# Tuning a minibinder against a nitroreductase domain

The target is a nitroreductase domain-containing protein from Kibdelosporangium phytohabitans, and the sequence used here may be just one domain of it. The binding site spreads across a helical surface and its neighboring strands and loops.

Target sequence: MFAGQPVSMDQLATVLFYTFGPQGFIDGGMFGVQQGRVSPSAGGRHEVECYVAAHDVHGVPPGLYHYSPRQHALEALPGDVSRDTIAEVAYHRKPSYEGAFTIFTTAVARRLSWKYRHPRAYRLWMFDAGHYGQTYALTCTALGSSAFQTIAFTDSVVEQLLGVDPDEEFAVYLLSGGVRPGTADFCRSIPAHHRPV

The starting design is a 76-residue minibinder that meets this site with strands and loops.

Starting sequence: HRIIQLDPKLFKGLKSLELTQKIYLGADDDDDDAITNRSRLETVKNENGEDIVRITTTATFGDESMQMISEFRLPN

Folding the sequences together gives this model.
């Protein structure tokens, strides 16, 4: 899935900004009825946090980082996020650890509860998580990078690795990225149709 | 702990891109247990003539649907 080459810091920065940066958005509604609303995350109020395991990124030493949208910066964290560690928590699925970086996305329980008080909040949450995944994949494709995402990992081990309190913050997605092996003649509109392996 | 400042440079001139993904919730590849996400990325002008990137996702699961829109201003 990945060419085993480094990515530039600018490529990682672009992915992080578009996927996790400060932004406004309009919720299109539920059950086919559109409801116009602007997320209160204008000014940095997002329900998710982003952690980066850098493996092979120019200008970023290998290690674990928290992405700060407010500073547009990586904040180094303690923790072993080697490819072997990620392979273990992601059931040895090669796309999870063979790229240039791995991103762990978490949801902050208090901010999520505040945002979704509807009885179908779990479905709204699933749609929001899907939008982050689509934004990630679109940004990677626009950069000529490959993108992988999965929910197949051991939640508690990831949360321990990140050093987060699972009562307040829990793992949602594993994303990974890296240089596309020389096949992108055009942007593919449906990466999931090919079922990443 | 060390902080690594990221460069605010962003790609420009991207016309548009579409992506459809299915996320299967069950153990098999059953479409009845799948969320279908159809997304479009496009660069547009806002009311001030500034370039922004708009990402629209239409998500469907069974008979439920929802549209999500994110907008980003491109730095100069």
């Amino acid at each position: 899935m990945f060419a085993g080459q480094p990515v530039s810091m600018d490529q990682l920065a672009t992915v992080l900004f578009y996927t996790f940066g400060p932004q406004g958005f309009i919720d299109g509604g539920m059950f086919g009825v559109q409801q116009g609303r602007v997320s209160p995350s204008a000014g940095g109020r997002h329900e998710v946090e982003c952690y980066v395991a850098a493996h092979d990124v120019h200008g970023v030493p290998p290690g674990l980082y928290h992405y700060s949208p407010r500073q547009h910066a990586l904040e180094a964290l303690p923790g072993d996020v080697s490819r072997d560690t990620i392979a273990e928590v992601a059931y040895h699925r090669k796309p999870s650890y063979e790229g240039a970086f791995t991103i762990f996305t978490t949801a902050v329980a208090r901010r999520l509860s505040w945002k979704y008080r509807h009885p179908r909040a779990y479905r709204l949450w699933m749609f929001d998580a899907g939008h982050y995944g689509q934004t990630y994949a679109l940004t990677c494709t626009a950069l000529g990078s490959s993108a992988f995402q999965t929910i197949a990992f051991t939640d508690s081990v990831v949360e321990q690795l990140l050093g987060v309190d699972p009562d307040e913050e829990f793992a949602v997605y594993l994303l990974s990225g890296g240089v596309r092996p020389g096949t992108a003649d055009f942007c593919r509109s449906i990466p999931a149709h090919h079922r990443p392996v | 702990h060390r902080i690594i400042q990221l460069d605010p440079k962003l790609f420009k001139g991207l016309k548009s891109l579409e992506l459809t993904q299915k996320i299967y919730l069950g153990a098999d590849d059953d479409d009845d247990d799948a969320i279908t996400n159809r997304s479009r990325l496009e660069t547009v002008k806002n009311e001030n003539g500034e370039d922004i990137v708009r990402i629209t996702t239409t998500a469907t699961f069974g008979d439920e649907s929802m549209q999500m829109i994110s907008e980003f201003r491109l730095p100069n």

All structures and binding effects described here come from computation, not from experiments. Each candidate carries changes chosen by a script and is compared with the working design, the best one so far.

## L to Q at position 17, A to I at position 59, R to A at position 73

The binder's L17 rests on target L138 and T141, its A59 sits against target F127, and its R73 has no lasting contact. For these three changes, predicted binding to the target is about steady, so the starting design stays.

The new glutamine touches target T141 and A142, the isoleucine still meets F127, and the alanine remains out of contact. The contacts seem to be rearranged with little net effect.

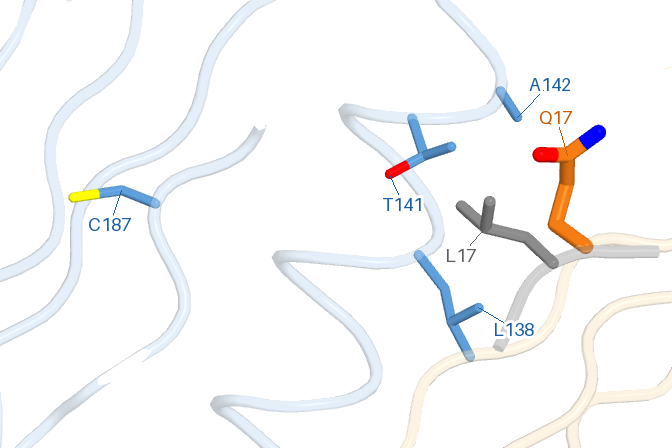
L to Q at position 17, with the old side chain in gray, the new one in orange, and target L138, T141, A142 and C187 in blue. Dashes in these pictures mark polar contacts in a single prediction; the text goes by what most predictions agree on, which may be fewer bonds.

## L to F at position 6, E to D at position 64

The binder's L6 nestles among target M9, A13, Y67 and L74, while its E64 forms salt bridges with target R120 and R123. If the binder takes on both changes, its engagement with the target is expected to be preserved. Neither is kept.

Phenylalanine fills the same pocket and also reaches target L16. The shorter aspartate loses the salt bridges, and the binder shifts. A gain may offset a loss, or both may matter little.

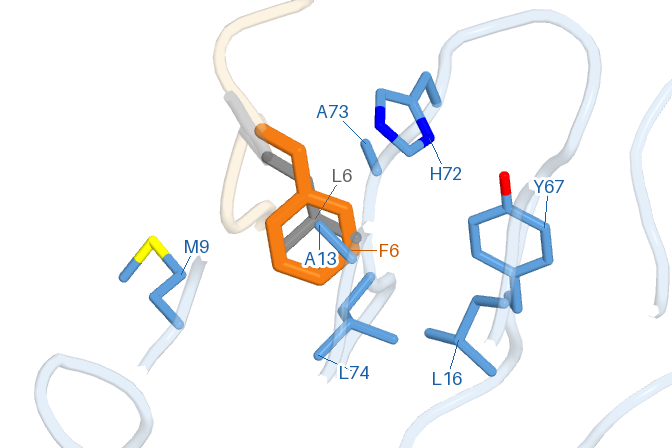
L to F at position 6, among target M9, A13, L16, Y67 and L74.

## R to I at position 2, L to S at position 19, N to Q at position 37

The binder's R2 pairs its backbone with target A76. Its L19 and N37 both hydrogen-bond to target Q134, and the leucine also covers target A137 and L138. Taken together, these changes worsen predicted binding, and they are dropped.

The candidate cannot be placed reliably on the target. Losing leucine's hydrophobic bulk is a plausible cause, but the other changes could contribute.

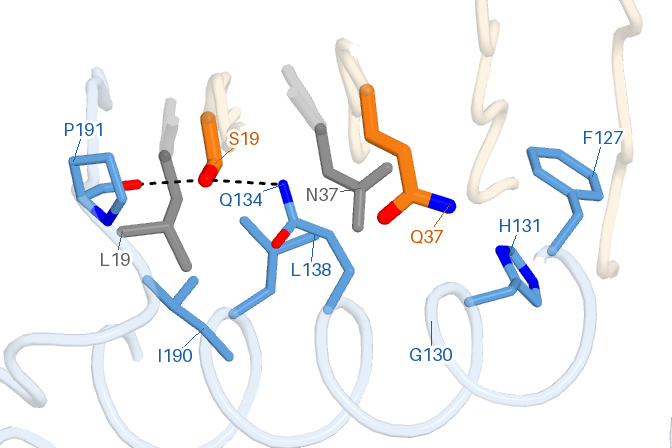
L to S at position 19 and N to Q at position 37, near target G130, H131, Q134 and L138.

## I to N at position 3, A to F at position 59

The binder's I3 only grazes the target around Q71 and L74, and its A59 touches target F127. In this variant, modelled recognition of the target is intact, and the working design stays.

The asparagine remains peripheral. Phenylalanine spreads over target F127, G130 and H131, but binder L25 and I35 lose target M126, which may cancel any benefit.

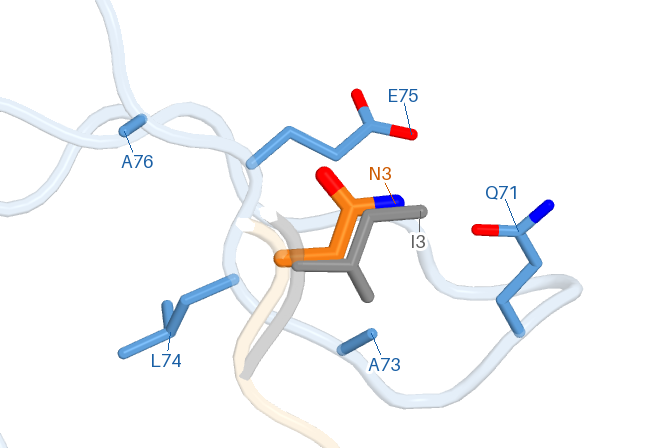
I to N at position 3, beside target Q71, A73, L74 and E75.

## A to L at position 59

Here the binder's A59, on the fourth strand facing target F127, changes alone. Seemingly, the variant's predicted affinity is about the same as that of the working design, so alanine stays.

Leucine also packs against target F127, while binder L25 and I35 lose their hold on that helix. Extra bulk here appears to displace neighboring contacts without adding much.

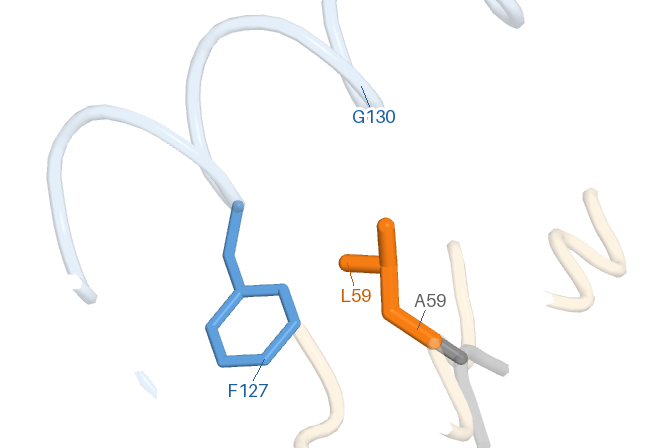
A to L at position 59, next to target F127 and G130.

## F to H at position 72

The binder's F72, on the fifth strand, lies against target F17, Y18 and Q23. Computed binding to the target under this change is improved, and the candidate becomes the working design.

Histidine keeps that packing and adds hydrogen bonds to the backbone of target Y18 and P22. A ring with polar nitrogens probably suits a spot where aromatic side chains border accessible backbone.

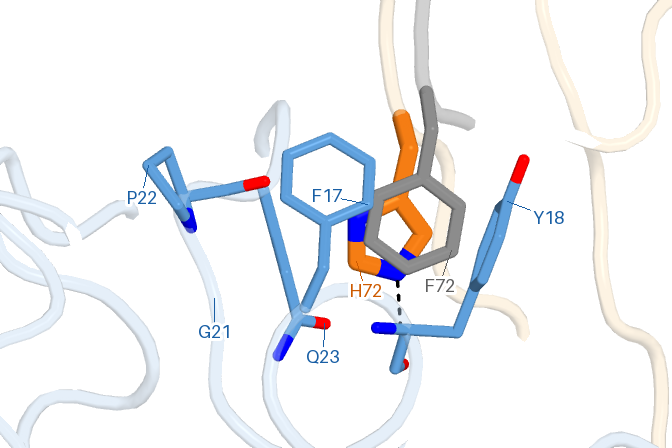
F to H at position 72, with target F17, Y18, P22 and Q23.

## L to V at position 41, M to Q at position 66, H to W at position 72

The binder's L41 touches target L138, its M66 touches target F127, and its H72 makes the hydrogen bonds just described. For these changes, predicted binding is lower, and they are set aside.

No trustworthy bound structure emerges. Tryptophan may be too large, while the shorter valine and polar glutamine could weaken hydrophobic packing, but these effects cannot be separated.

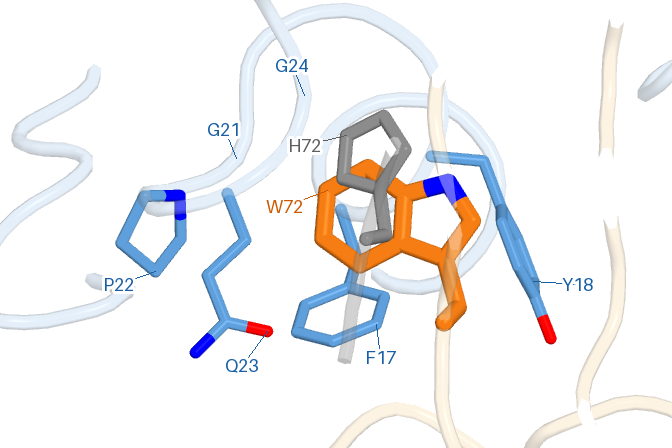
H to W at position 72, near target F17, Y18, P22 and Q23.

## D to N at position 7

The binder's D7 sits in a loop, brushing target D10, A13 and H72. If the binder takes on asparagine here, its engagement is predicted to be enhanced. The change is carried forward.

Asparagine itself makes little contact, but binder K9 gains a backbone hydrogen bond to target Y18. Removing a negative charge near target D10 may ease repulsion and let the loop settle differently.

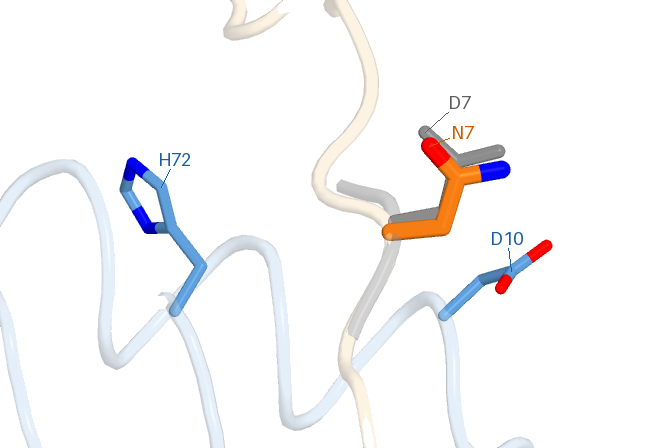
D to N at position 7, beside target D10 and H72.

## L to V at position 17, Q to N at position 21, M to F at position 68

The binder's L17 covers target L138, T141 and A142, its Q21 hydrogen-bonds to target Q134, and its M68 meets target F25 and H131. The computed consequence of this trio is that binding improves, and all three join the working design.

Valine retains target A142, asparagine hydrogen-bonds to target S189, and phenylalanine lies against target F127 and H131. That aromatic packing is an appealing explanation, though no change is tested alone.

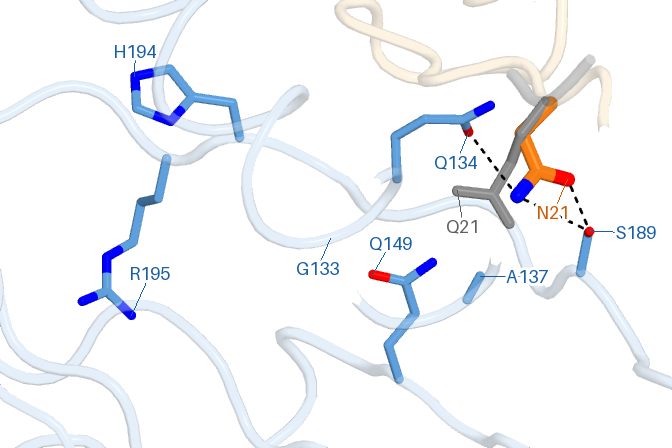
Q to N at position 21, with target Q134, A137, Q149 and S189.

## F to H at position 11, D to E at position 29, H to K at position 72

The binder's F11 sits among target T14, Y18, T139, A142 and L143. Its D29 has no stable partner, and its H72 rests on target F17, Y18 and Q23. In this variant, predicted recognition is far poorer, and nothing is kept.

Lysine retains the old neighbors and glutamate skims target R195, but the binder's new H11 loses contact. The vacated pocket is the likeliest culprit, although the lysine could also be costly.

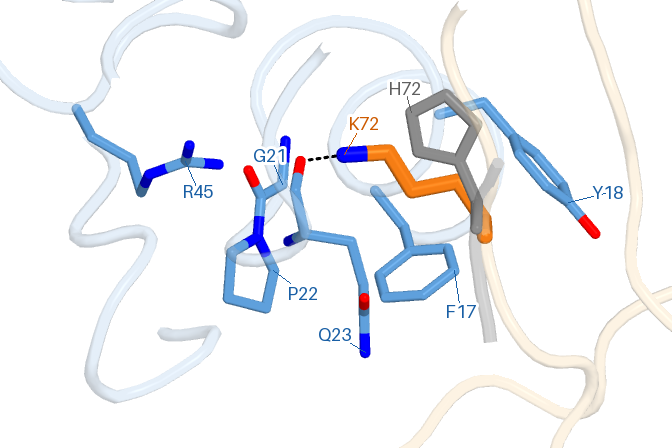
H to K at position 72, near target F17, Y18, Q23 and R45.

## L to R at position 6

The binder's L6 occupies the pocket lined by target M9, A13, Y67 and L74, and pairs its backbone with target H72. With arginine there, modelled affinity appears far lower than that of the working design, so leucine stays.

The binder's placement becomes uncertain. Since phenylalanine is tolerated here, burying a charge is a more likely problem than size alone.

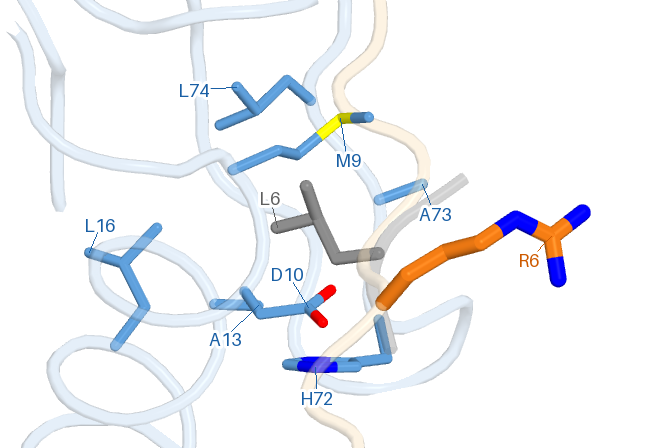
L to R at position 6, laid onto the earlier design's pose among target M9, A13, L16 and L74.

## S to T at position 70

The binder's S70, on the fifth strand, touches target F25. Predicted binding under this change is preserved, and the working design keeps serine.

Threonine leans on target Q23 instead. The two small hydroxyl side chains appear to trade one modest contact for another.

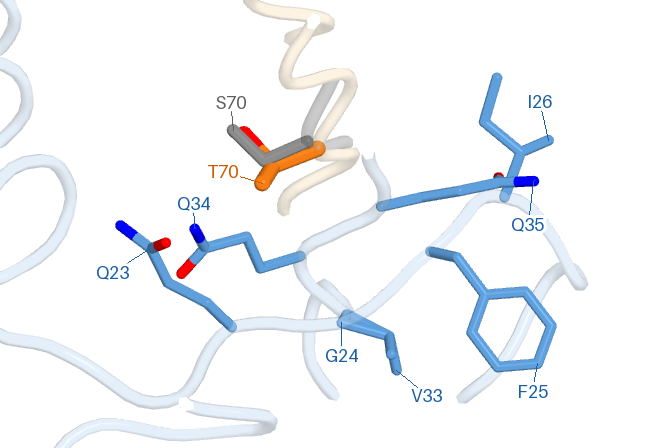
S to T at position 70, beside target Q23, G24, F25 and I26.

## I to V at position 4, N to Y at position 7

The binder's I4 packs against target V60 and Y65 and pairs its backbone with target L74. Its N7 lightly touches target D10, A13 and H72. For this pair of changes, computed binding is far lower, and both are discarded.

Valine keeps the backbone pairing but loses the side-chain packing, while tyrosine stays at the margin. The lost packing may matter, though the contacts do not fully explain so large a drop.

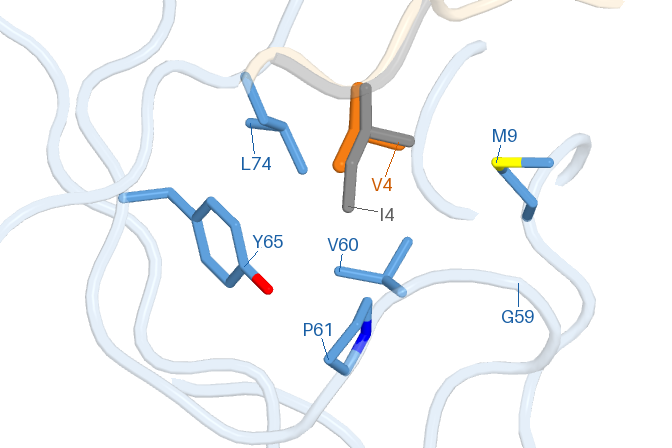
I to V at position 4, with target V60, P61, Y65 and L74.

## L to M at position 19, L to I at position 41, F to H at position 68

The binder's L19 lies on target A137 and L138, its L41 on target L138 and A142, and its F68 on target F127 and H131. If the binder takes on these changes, its engagement is expected to be severely impaired. The working design stands.

Methionine adds target C187, isoleucine loses target A142, and histidine trades target F127 for F25. Poorer hydrophobic coverage of the helix may be responsible, with no single change clearly to blame.

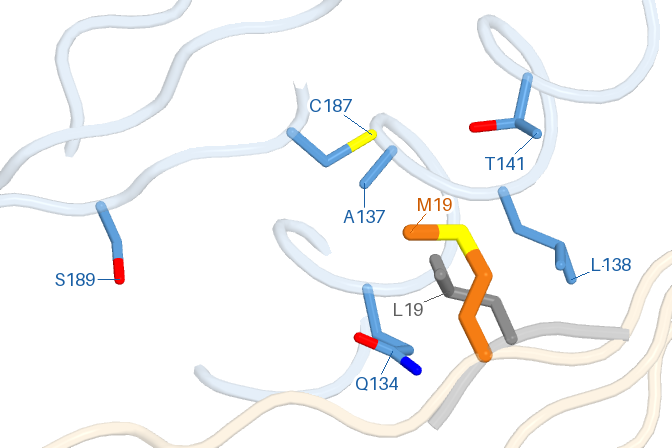
L to M at position 19, near target Q134, A137, L138 and C187.

## I to W at position 55, F to H at position 61, L to Y at position 74

The binder's I55 just reaches target Y18, T135 and L138, its F61 packs against target F127, and its L74 grazes target F17 and Y18. The predicted consequence here is that binding worsens sharply, so none is retained.

Tryptophan presses more closely on the same neighbors, histidine lets go of target F127, and tyrosine only brushes target Y18. Binder K9, L14 and I23 also lose contacts. Crowding by tryptophan and lost aromatic packing are both possible causes.

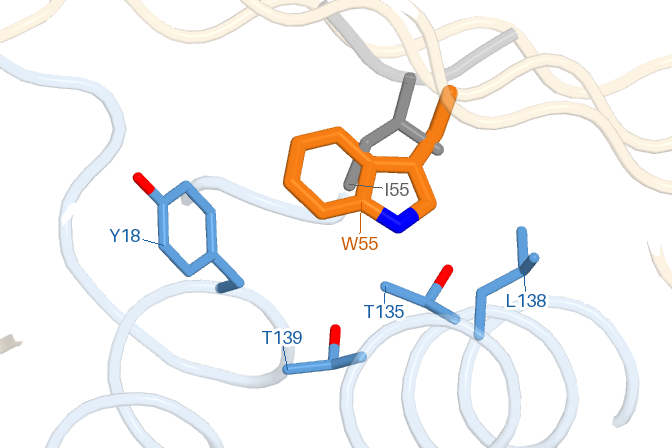
I to W at position 55, facing target Y18, T135, L138 and T139.

## N to F at position 21

The binder's N21, on the second strand, hydrogen-bonds to target S189. In the phenylalanine variant, modelled recognition is much poorer, and asparagine stays.

The ring touches target Q134, Q149 and S189, but the hydrogen bond is gone. It probably covers polar groups without offering them a partner, something that either glutamine or asparagine can provide.

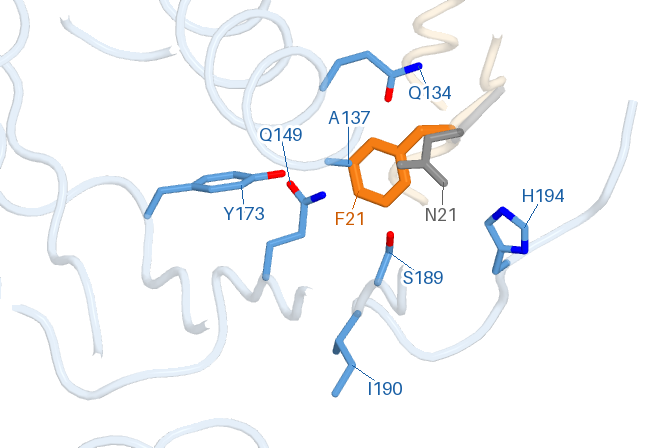
N to F at position 21, among target Q134, Q149 and S189.

## F to Y at position 11

The binder's F11 reaches from a loop into the pocket formed by target T14, Y18, T139, A142 and L143. Compared with the working design, the tyrosine variant seems to have far lower predicted affinity, and it is dropped.

Tyrosine holds on to target L143 alone, and nearby binder P8 and K9 lose contacts. The pocket probably cannot accommodate the added hydroxyl. Histidine also loses contact here, suggesting a preference for a nonpolar ring.

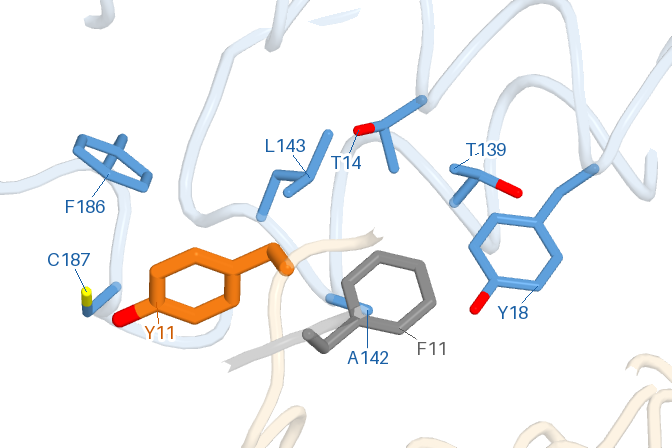
F to Y at position 11, with target T14, Y18, T139, A142 and L143.

## N to Y at position 37, Q to L at position 67

The binder's N37 touches target Q134 and makes a backbone hydrogen bond to it, while its Q67 skims target D27 and G28. Predicted binding under these changes is improved, and both are carried forward.

Tyrosine lies along target G130, H131 and Q134 and hydrogen-bonds to the backbone of target M126 and F127. Leucine only grazes target S39, but binder E71, on the same strand, gains backbone pairing with target G24. The tyrosine offers a plausible explanation, since glycine leaves room for a ring against the helix, but either change could contribute.

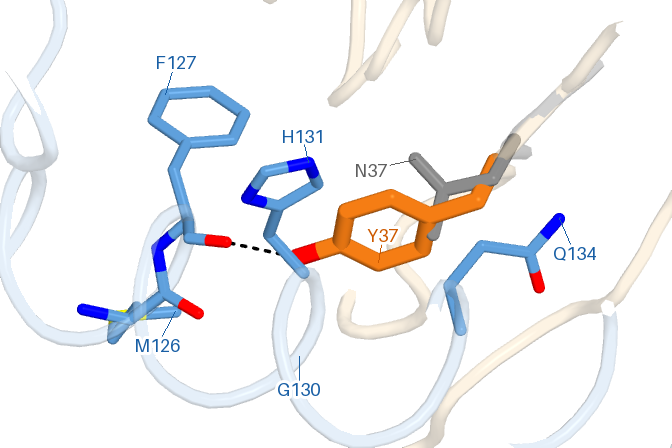
N to Y at position 37, alongside target M126, F127, G130, H131 and Q134.

## The resulting design

The best design overall carries D to N at position 7, L to V at position 17, Q to N at position 21, N to Y at position 37, Q to L at position 67, M to F at position 68 and F to H at position 72. It is predicted to bind far better than the start, and its interface is modelled with confidence.

Final sequence: HRIIQLNPKLFKGLKSVELTNKIYLGADDDDDDAITYRSRLETVKNENGEDIVRITTTATFGDESMLFISEHRLPN

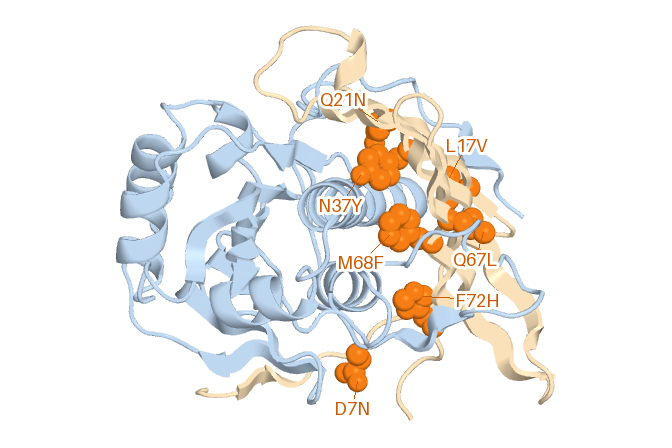
The whole final complex, with the target in pale blue, the binder in pale orange, and side chains that differ from the start as orange spheres.

## What this target wants from a binder

The predictions favor nonpolar anchors in the binder's early loop: leucine or phenylalanine at position 6 and phenylalanine at 11. Nearby, binder I4 combines hydrophobic packing with backbone pairing.

Along the target helix running through F127, H131, L138 and A142, the favored design places its own L19, Y37, L41, F61 and F68, although the evidence for each comes from combined changes. Binder position 59 tolerates hydrophobic side chains of several sizes, and position 70 accepts serine or threonine.

Polar spots call for matching chemistry. The predictions prefer a neutral amide to an acid at binder position 7, a hydrogen-bonding amide at 21, and histidine at 72, even though that histidine's hydrogen bonds do not persist in the final model.

They argue most clearly against arginine at position 6, a polar ring at 11 and phenylalanine at 21. A larger side chain often touches more of this target, but that alone does not improve predicted binding.